The target is a holo-[acyl-carrier-protein] synthase from an unclassified Parcubacteria group organism: MKSIGIDIVEVKRFRNVPYKKGSVFYSKIFSDAEIKYCLSKDDPYPHFAARFAAKEAVLKCLKSTIYKIKEVEILNDKKGVPFVRLHGRKSLVVSRFLISLSHTKDQAAAIAFLQ

The starting binder is a nanobody, numbered sequentially rather than by an antibody scheme: QVQLQESGGGLVQAGGSLRLSCAASERDLKYYTVGWFRQGPGKEREFAAAIELGGDSTYYADSVKGRFTISRDNDKNTVYLQMNSLKPDDTAVYYCAASPWSAWFFKRSEEAIDYWGQGTQVTVSS

The two are predicted to dock like this:
């Protein structure tokens, strides 16, 4: 195991900025796929917060700041298992990340392992 | 796109105080983590202070802790840096910075910063 990152985020950071179609705030943080996923939930804000926490956890594993927050994409496979997609300047081994996300109505957390 | 404008710089004697302001071109600064960096003569730009989006959590470089206070006024779309007990070593160009990333990343690298102001000069005379 090469690196580990953990992050905790208050859900109110996103609940206090209610999503509206065309939102500049949300489009700077999340990809269209991420937004679509979160909006499919009854309450999207814990899911937005959890993805934000996962993005920060991943970047902590990389010990690198060359990615913008939107370039660290947190997606779900057909089984609902979260995985990382990294966009940007370097070829990266995205299959080496293991991530897990969890939330309450008030807090969201994520952990990332870089194998 | 956020455009950041700093103000409040100037010349002050050692032991004095200044208050810097960072205002955004649009009423959306409250949606970002906002911080201050500074670059002294012949030095690299360094982190000074940050305030988290959505809360009152603040972070400071060791060199300014206890003397500088960062605060946010969402009604005025402005972030302030109150600088007390100023020393000649505080002489620098002070830059406002904003990003959706947490303040943790401000401390670690400028590459995480999405928006920069133009800078305001602070000069502390002996």
């Amino acid at each position: 195991m090469k690196s580990i990152g953990i992050d905790i985020v208050e859900v109110k950071r996103f609940r206090n900025v209610p999503y509206k179609k065309g939102s500049v705030f949300y489009s700077k943080i999340f990809s269209d796929a991420e937004i679509k996923y979160c909006l499919s939930k009854d309450d999207p804000y814990p899911h937005f917060a959890a993805r934000f926490a996962a993005k920060e956890a991943v970047l902590k594993c990389l010990k690198s700041t060359i990615y913008k927050i939107k370039e660290v994409e947190i997606l779900n496979d057909k089984k609902g298992v979260p995985f990382v997609r990294l966009h940007g300047r370097k070829s990266l081994v995205v299959s080496r990340f293991l991530i897990s996300l969890s939330h309450t109505k008030d807090q969201a957390a994520a952990i990332a392992f870089l194998q | 796109q956020v455009q950041l404008q700093e103000s409040g710089g100037g010349l002050v004697q050692a032991g004095g105080s200044l208050r810097l302001s960072c205002a955004a071109s649009e009423r959306d600064l409250k949606y970002y983590t906002v911080g201050w960096f500074r670059q002294g003569p012949g030095k690299e730009r360094e982190f000074a202070a940050a305030i988290e989006l959505g809360g009152d959590s603040t972070y400071y470089a060791d060199s300014v802790k206890g003397r500088f206070t960062i605060s946010r006024d969402n009604d005025k779309n402005t972030v302030y840096l109150q600088m007390n007990s100023l020393k000649p070593d505080d002489t620098a160009v002070y830059y406002c910075a904003a990003s959706p990333w947490s303040a943790w990343f401000f401390k670690r690298s400028e590459e995480a910063i999405d928006y920069w102001g133009q800078g305001t000069q602070v000069t502390v005379s002996s």

The site is largely helical. Target V17, F25 and I29 offer a hydrophobic patch, accompanied by R13, N16 and K28. The starting nanobody meets this area with Y31 from CDR1, E52 and L53 from CDR2, and P100 and Y115 from CDR3. Other CDR3 residues cover target E56, L59 and K60 and the loop carrying T65, I66 and K68. All structures and outcomes here are computed, and none has been checked by experiment.

The first candidate, F105T, performs about as well in silico as the starting design, which remains the baseline. Binder F105 lies against target E56, L59 and K60. Threonine keeps the L59 contact and hydrogen-bonds to E56, which may compensate for the missing ring. Nearby, binder E111 gains contact with target I66, while binder S109 lets go of target T65.

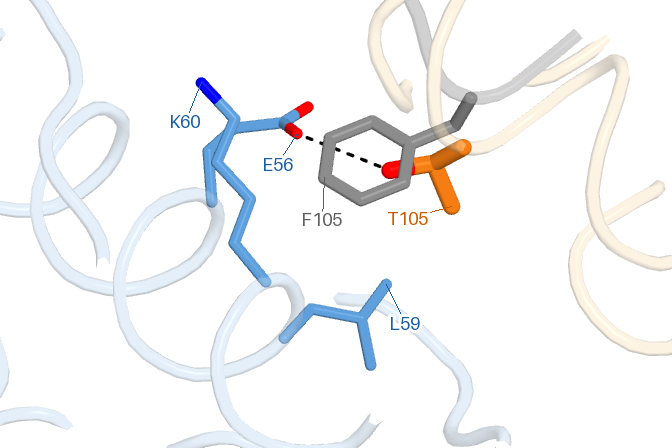
F105T beside target E56, L59 and K60, with the old side chain gray, the new one orange and target residues blue. Here and below, any dashes link polar atoms that lie close in one sampled model; the text counts only contacts that most of the models share.

S102N is predicted to bind far more weakly. Binder S102 hydrogen-bonds to target E56 through both its backbone and its hydroxyl, whereas the asparagine candidate has no reliable placement on the target. Asparagine is also polar, so the geometry of the bond probably matters.

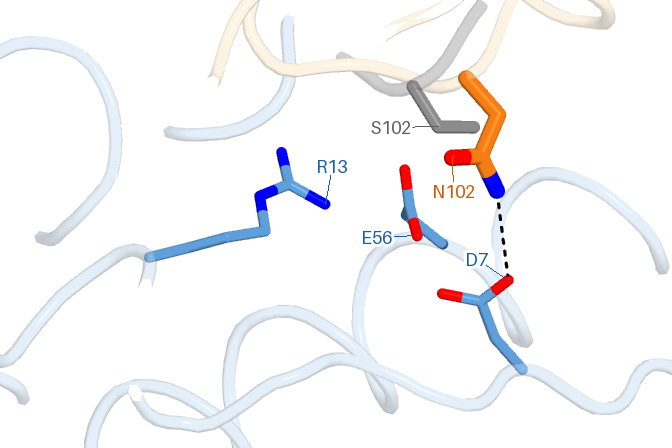
S102N with target D7, R13 and E56.

Combining S102I with S109N underperforms badly in silico. The changes remove the hydroxyls that bond to target E56 and T65, respectively, and no dependable binding mode emerges. Isoleucine seems a poor neighbor for a carboxylate, but its effect cannot be separated from that of S109N.

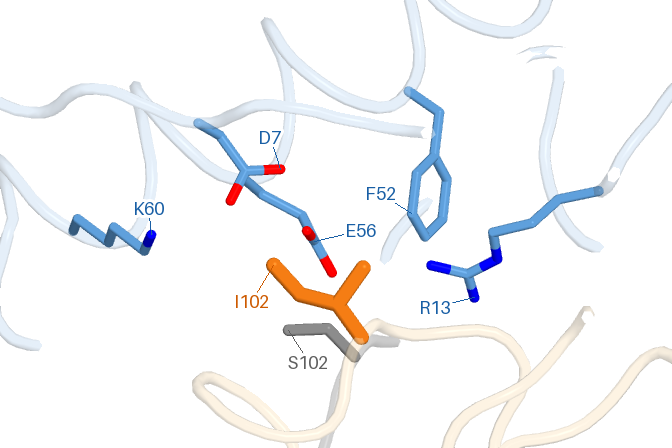
S102I laid onto the earlier design's pose, among target D7, R13, F52, E56 and K60.

With Y31N, predicted binding is weaker. The binder's tyrosine rests on target V17 and F25, and without it the nanobody's position becomes uncertain. A short, polar amide probably cannot cover this hydrophobic surface as a ring does.

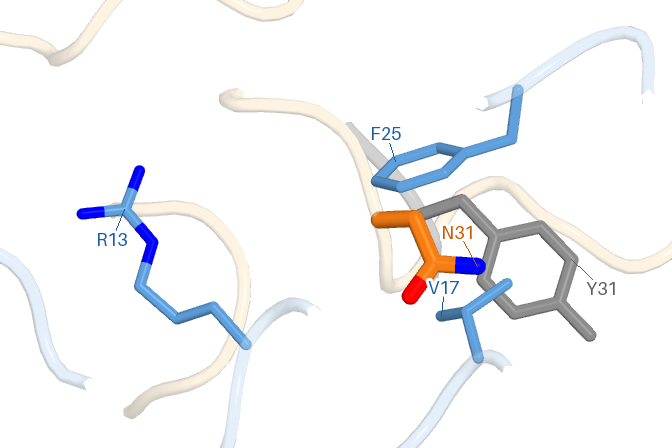
Y31N near target R13, V17 and F25.

The candidate carrying W101A, F105T and E111N outperforms the start in silico and becomes the baseline. Binder W101 spans target K55, E56, L59, K68 and I69, while alanine only grazes the surface. Binder T105 again bonds to target E56. Where binder E111 made marginal contact, N111 sits against target I66 and forms a backbone hydrogen bond to K68.

The nanobody also shifts. Its Y32 reaches target F25, its W104 meets L59, and its R108 bonds to the L62 backbone, while the hydrogen bond from binder S109 to target T65 and the salt bridge from binder D114 to target K68 disappear. Shedding bulk may let CDR3 settle differently. F105T alone made little difference, so the gain belongs to the combination.

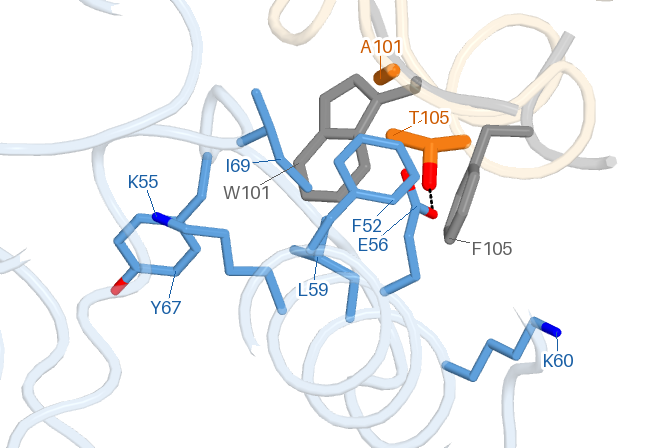
W101A and F105T among target F52, K55, E56, L59, K60, Y67 and I69.

Y31M, A101Y and N111S together fall far below the new baseline in silico. They remove the ring lying on target V17 and F25, restore bulk at binder position 101 and shorten the side chain against target I66. Any of these could hurt, and the modelled complex is too uncertain to say which.

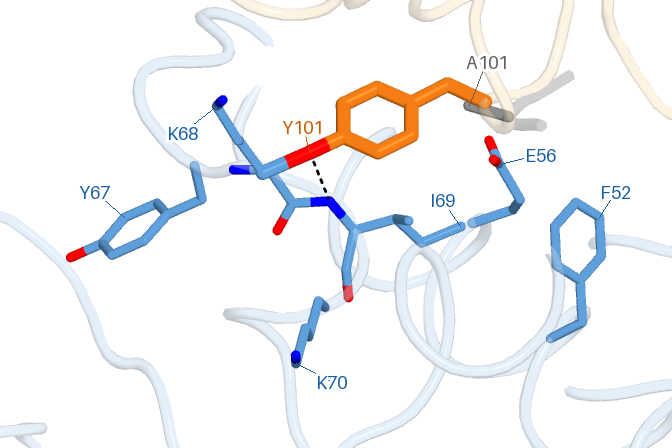
A101Y with target F52, E56, Y67, K68, I69 and K70.

D28Y with P100V is predicted to bind more tightly, and both changes carry forward. Binder P100 lies against target I29, while valine extends that contact to F25 and K28. Binder D28 has no consistent partner, and its tyrosine replacement brushes target N16 and V17. Fuller coverage of the hydrophobic patch is a plausible explanation, although neither change is tested alone.

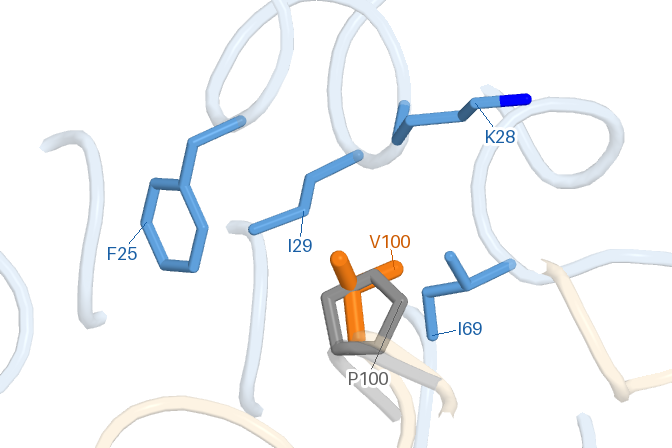
P100V beside target F25, K28, I29 and I69.

For V100P, S102A and Y115Q, the prediction is much weaker binding. Proline keeps target I29 and gains a backbone hydrogen bond to R13, but gives up F25 and K28. Alanine retains the backbone bond to target E56 without the hydroxyl's bond, and glutamine scarcely reaches target K28, where the tyrosine rested. Several losses probably add up.

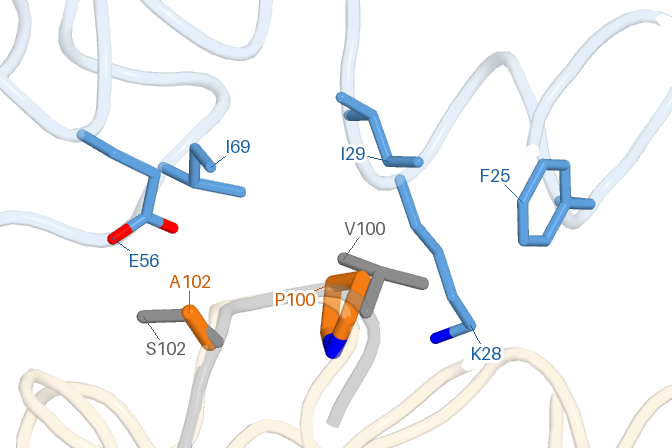
V100P and S102A with target F25, K28, I29, E56 and I69.

A101R, S102K and I113L leave predicted binding about the same and are not kept. In place of alanine's light touch, binder R101 lies along target L59 and I69 and forms a salt bridge with E56. Binder K102 trades serine's hydrogen bonds to target E56 for packing there and on F52, a salt bridge with D7 and a bond to the I8 backbone. Binder L113 lacks isoleucine's backbone bond to target K68, and binder T105 and S109 lose hydrogen bonds too. Long side chains can therefore fit at 101 and 102, perhaps because these are flexible and complement the acidic surface, but gains and losses appear to cancel.

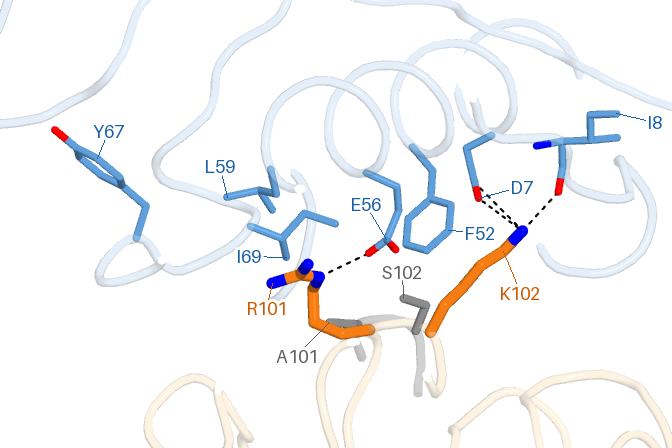
S102K and A101R among target D7, I8, F52, E56, L59, Y67 and I69.

Y32K alone underperforms by a wide margin in silico. Binder Y32 rests against target F25, and the lysine candidate cannot be placed with confidence. A charged, flexible chain is probably a poor substitute in this aromatic contact, particularly near the positive target R13.

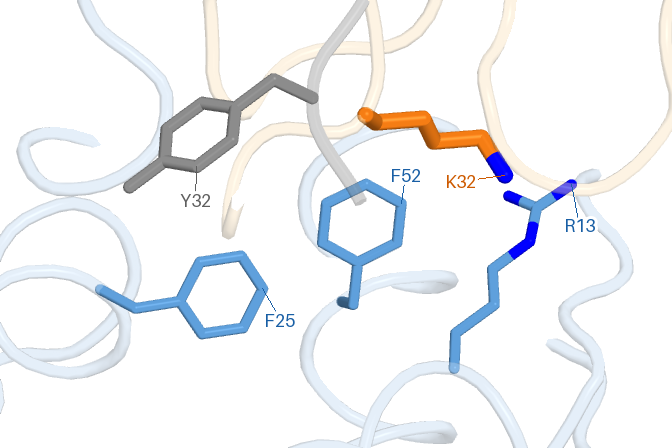
Y32K laid onto the earlier design's pose, with target R13, F25 and F52.

The combination of Y31G, V100F and A101S is expected to bind far more weakly. Binder F100 touches the same target residues as valine, and S101, like alanine, makes only glancing contact. Glycine forms a backbone bond to target R13 but abandons tyrosine's packing on N16, V17 and F25. Binder L53 and Y115 also come away from target R13 and K28, respectively. The missing ring is a likely contributor, given Y31N, though the other changes may share the cost.

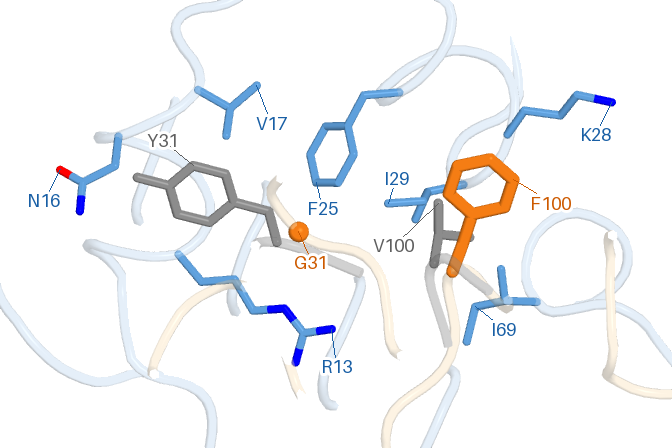
V100F and Y31G with target R13, N16, V17, F25, K28, I29 and I69.

E52Y, W104Y and I113W jointly underperform the baseline by a large margin in silico. Binder W104 covers target L59 and K60, whereas tyrosine finds no lasting contact. Binder position 52 loses its faint touch on target R13, and position 113 its backbone bond to K68. Hydrogen bonds from binder R108 and S109 to the target backbone also vanish, suggesting a broader loosening of CDR3.

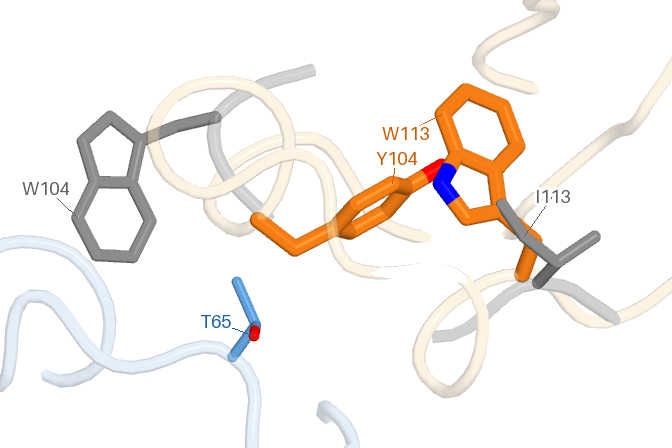
W104Y and I113W with target T65, the old binder laid onto the new pose.

Pairing A112G with Y115L weakens predicted binding. Binder position 112 has no steady partner either way, while leucine keeps little of tyrosine's contact with target K28. New contacts from binder A101 to target I69 and binder D114 to target K28 do not rescue the candidate. A ring may suit the lysine's aliphatic stem better, though glycine could also make the loop too flexible.

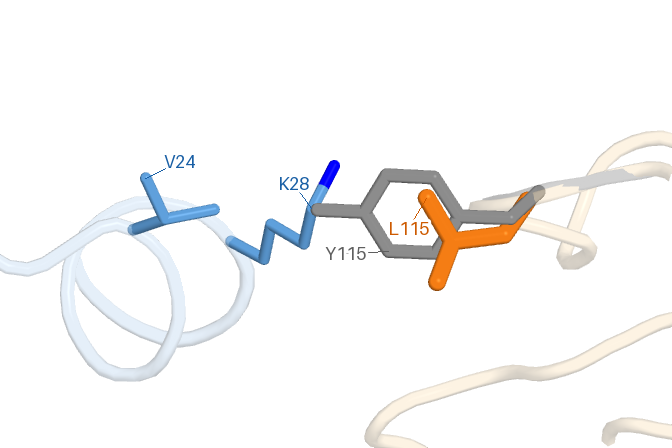
Y115L beside target V24 and K28.

R108W, I113D and D114W give a candidate predicted to bind much more weakly. Tryptophan at binder position 108 loses arginine's hydrogen bond to the target K63 backbone, and at 114 it loses aspartate's already faint contacts. Binder D113 lies against target K68 and bonds to the I69 backbone, but the backbone bonds from binder positions 111 and 113 to K68 are gone. This target loop may reward well-placed hydrogen bonds more than added bulk.

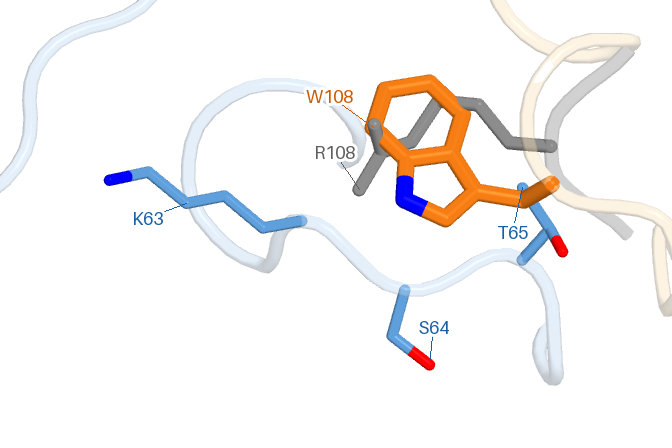
R108W near target K63, S64 and T65.

L29F outperforms the baseline in silico and is kept. Neither leucine nor phenylalanine at this binder position consistently touches the target, so the contacts do not explain the gain. The ring might help shape CDR1 from within.

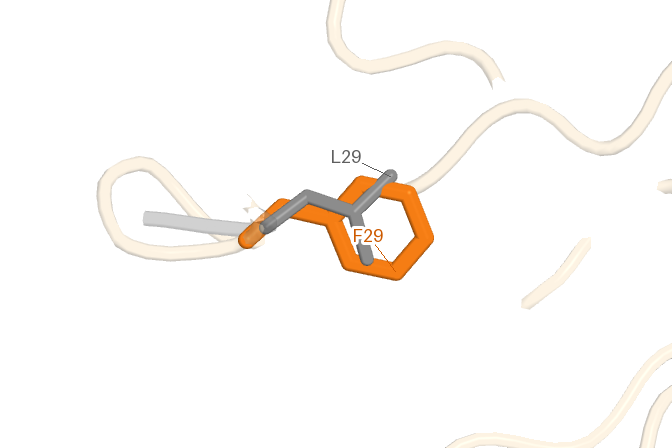
L29F, with no target residue close enough to be drawn.

The best design carries D28Y, L29F, P100V, W101A, F105T and E111N, has a confidently modelled interface and is predicted to bind far more tightly than the start: QVQLQESGGGLVQAGGSLRLSCAASERYFKYYTVGWFRQGPGKEREFAAAIELGGDSTYYADSVKGRFTISRDNDKNTVYLQMNSLKPDDTAVYYCAASVASAWTFKRSENAIDYWGQGTQVTVSS

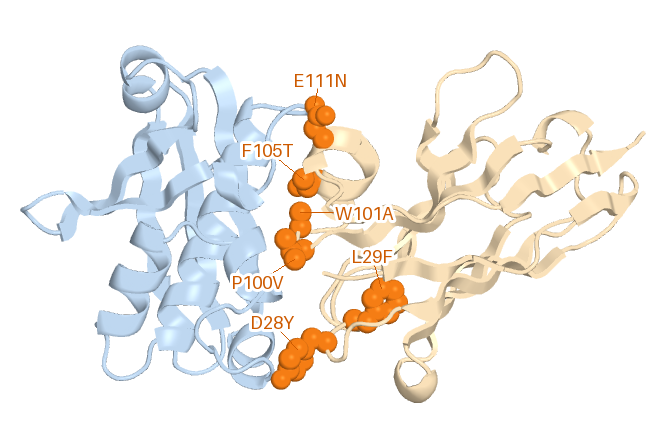
The final complex, with the target pale blue, the binder pale orange and side chains that differ from the start as orange spheres.

The predictions favor a binder that covers target V17, F25 and I29 with aromatic and hydrophobic side chains. Binder Y31 and Y32 have the most direct support, with F29 helping apparently indirectly. Evidence for V100 and Y28, for Y115 against target K28 and for W104 over target L59 and K60 comes only from combined changes.

Around target E56, the favored arrangement is a small residue at binder position 101 with hydroxyls at 102 and 105, although a candidate with positive side chains at 101 and 102 does about as well. Along target T65 to K68, it is a set of backbone-involving hydrogen bonds from binder S109, N111 and I113. The predictions argue against replacing the tyrosines at binder positions 31 and 32 with small or charged residues, putting asparagine at 102, or making bulky combined changes that break CDR3's hydrogen bonds to the target loop.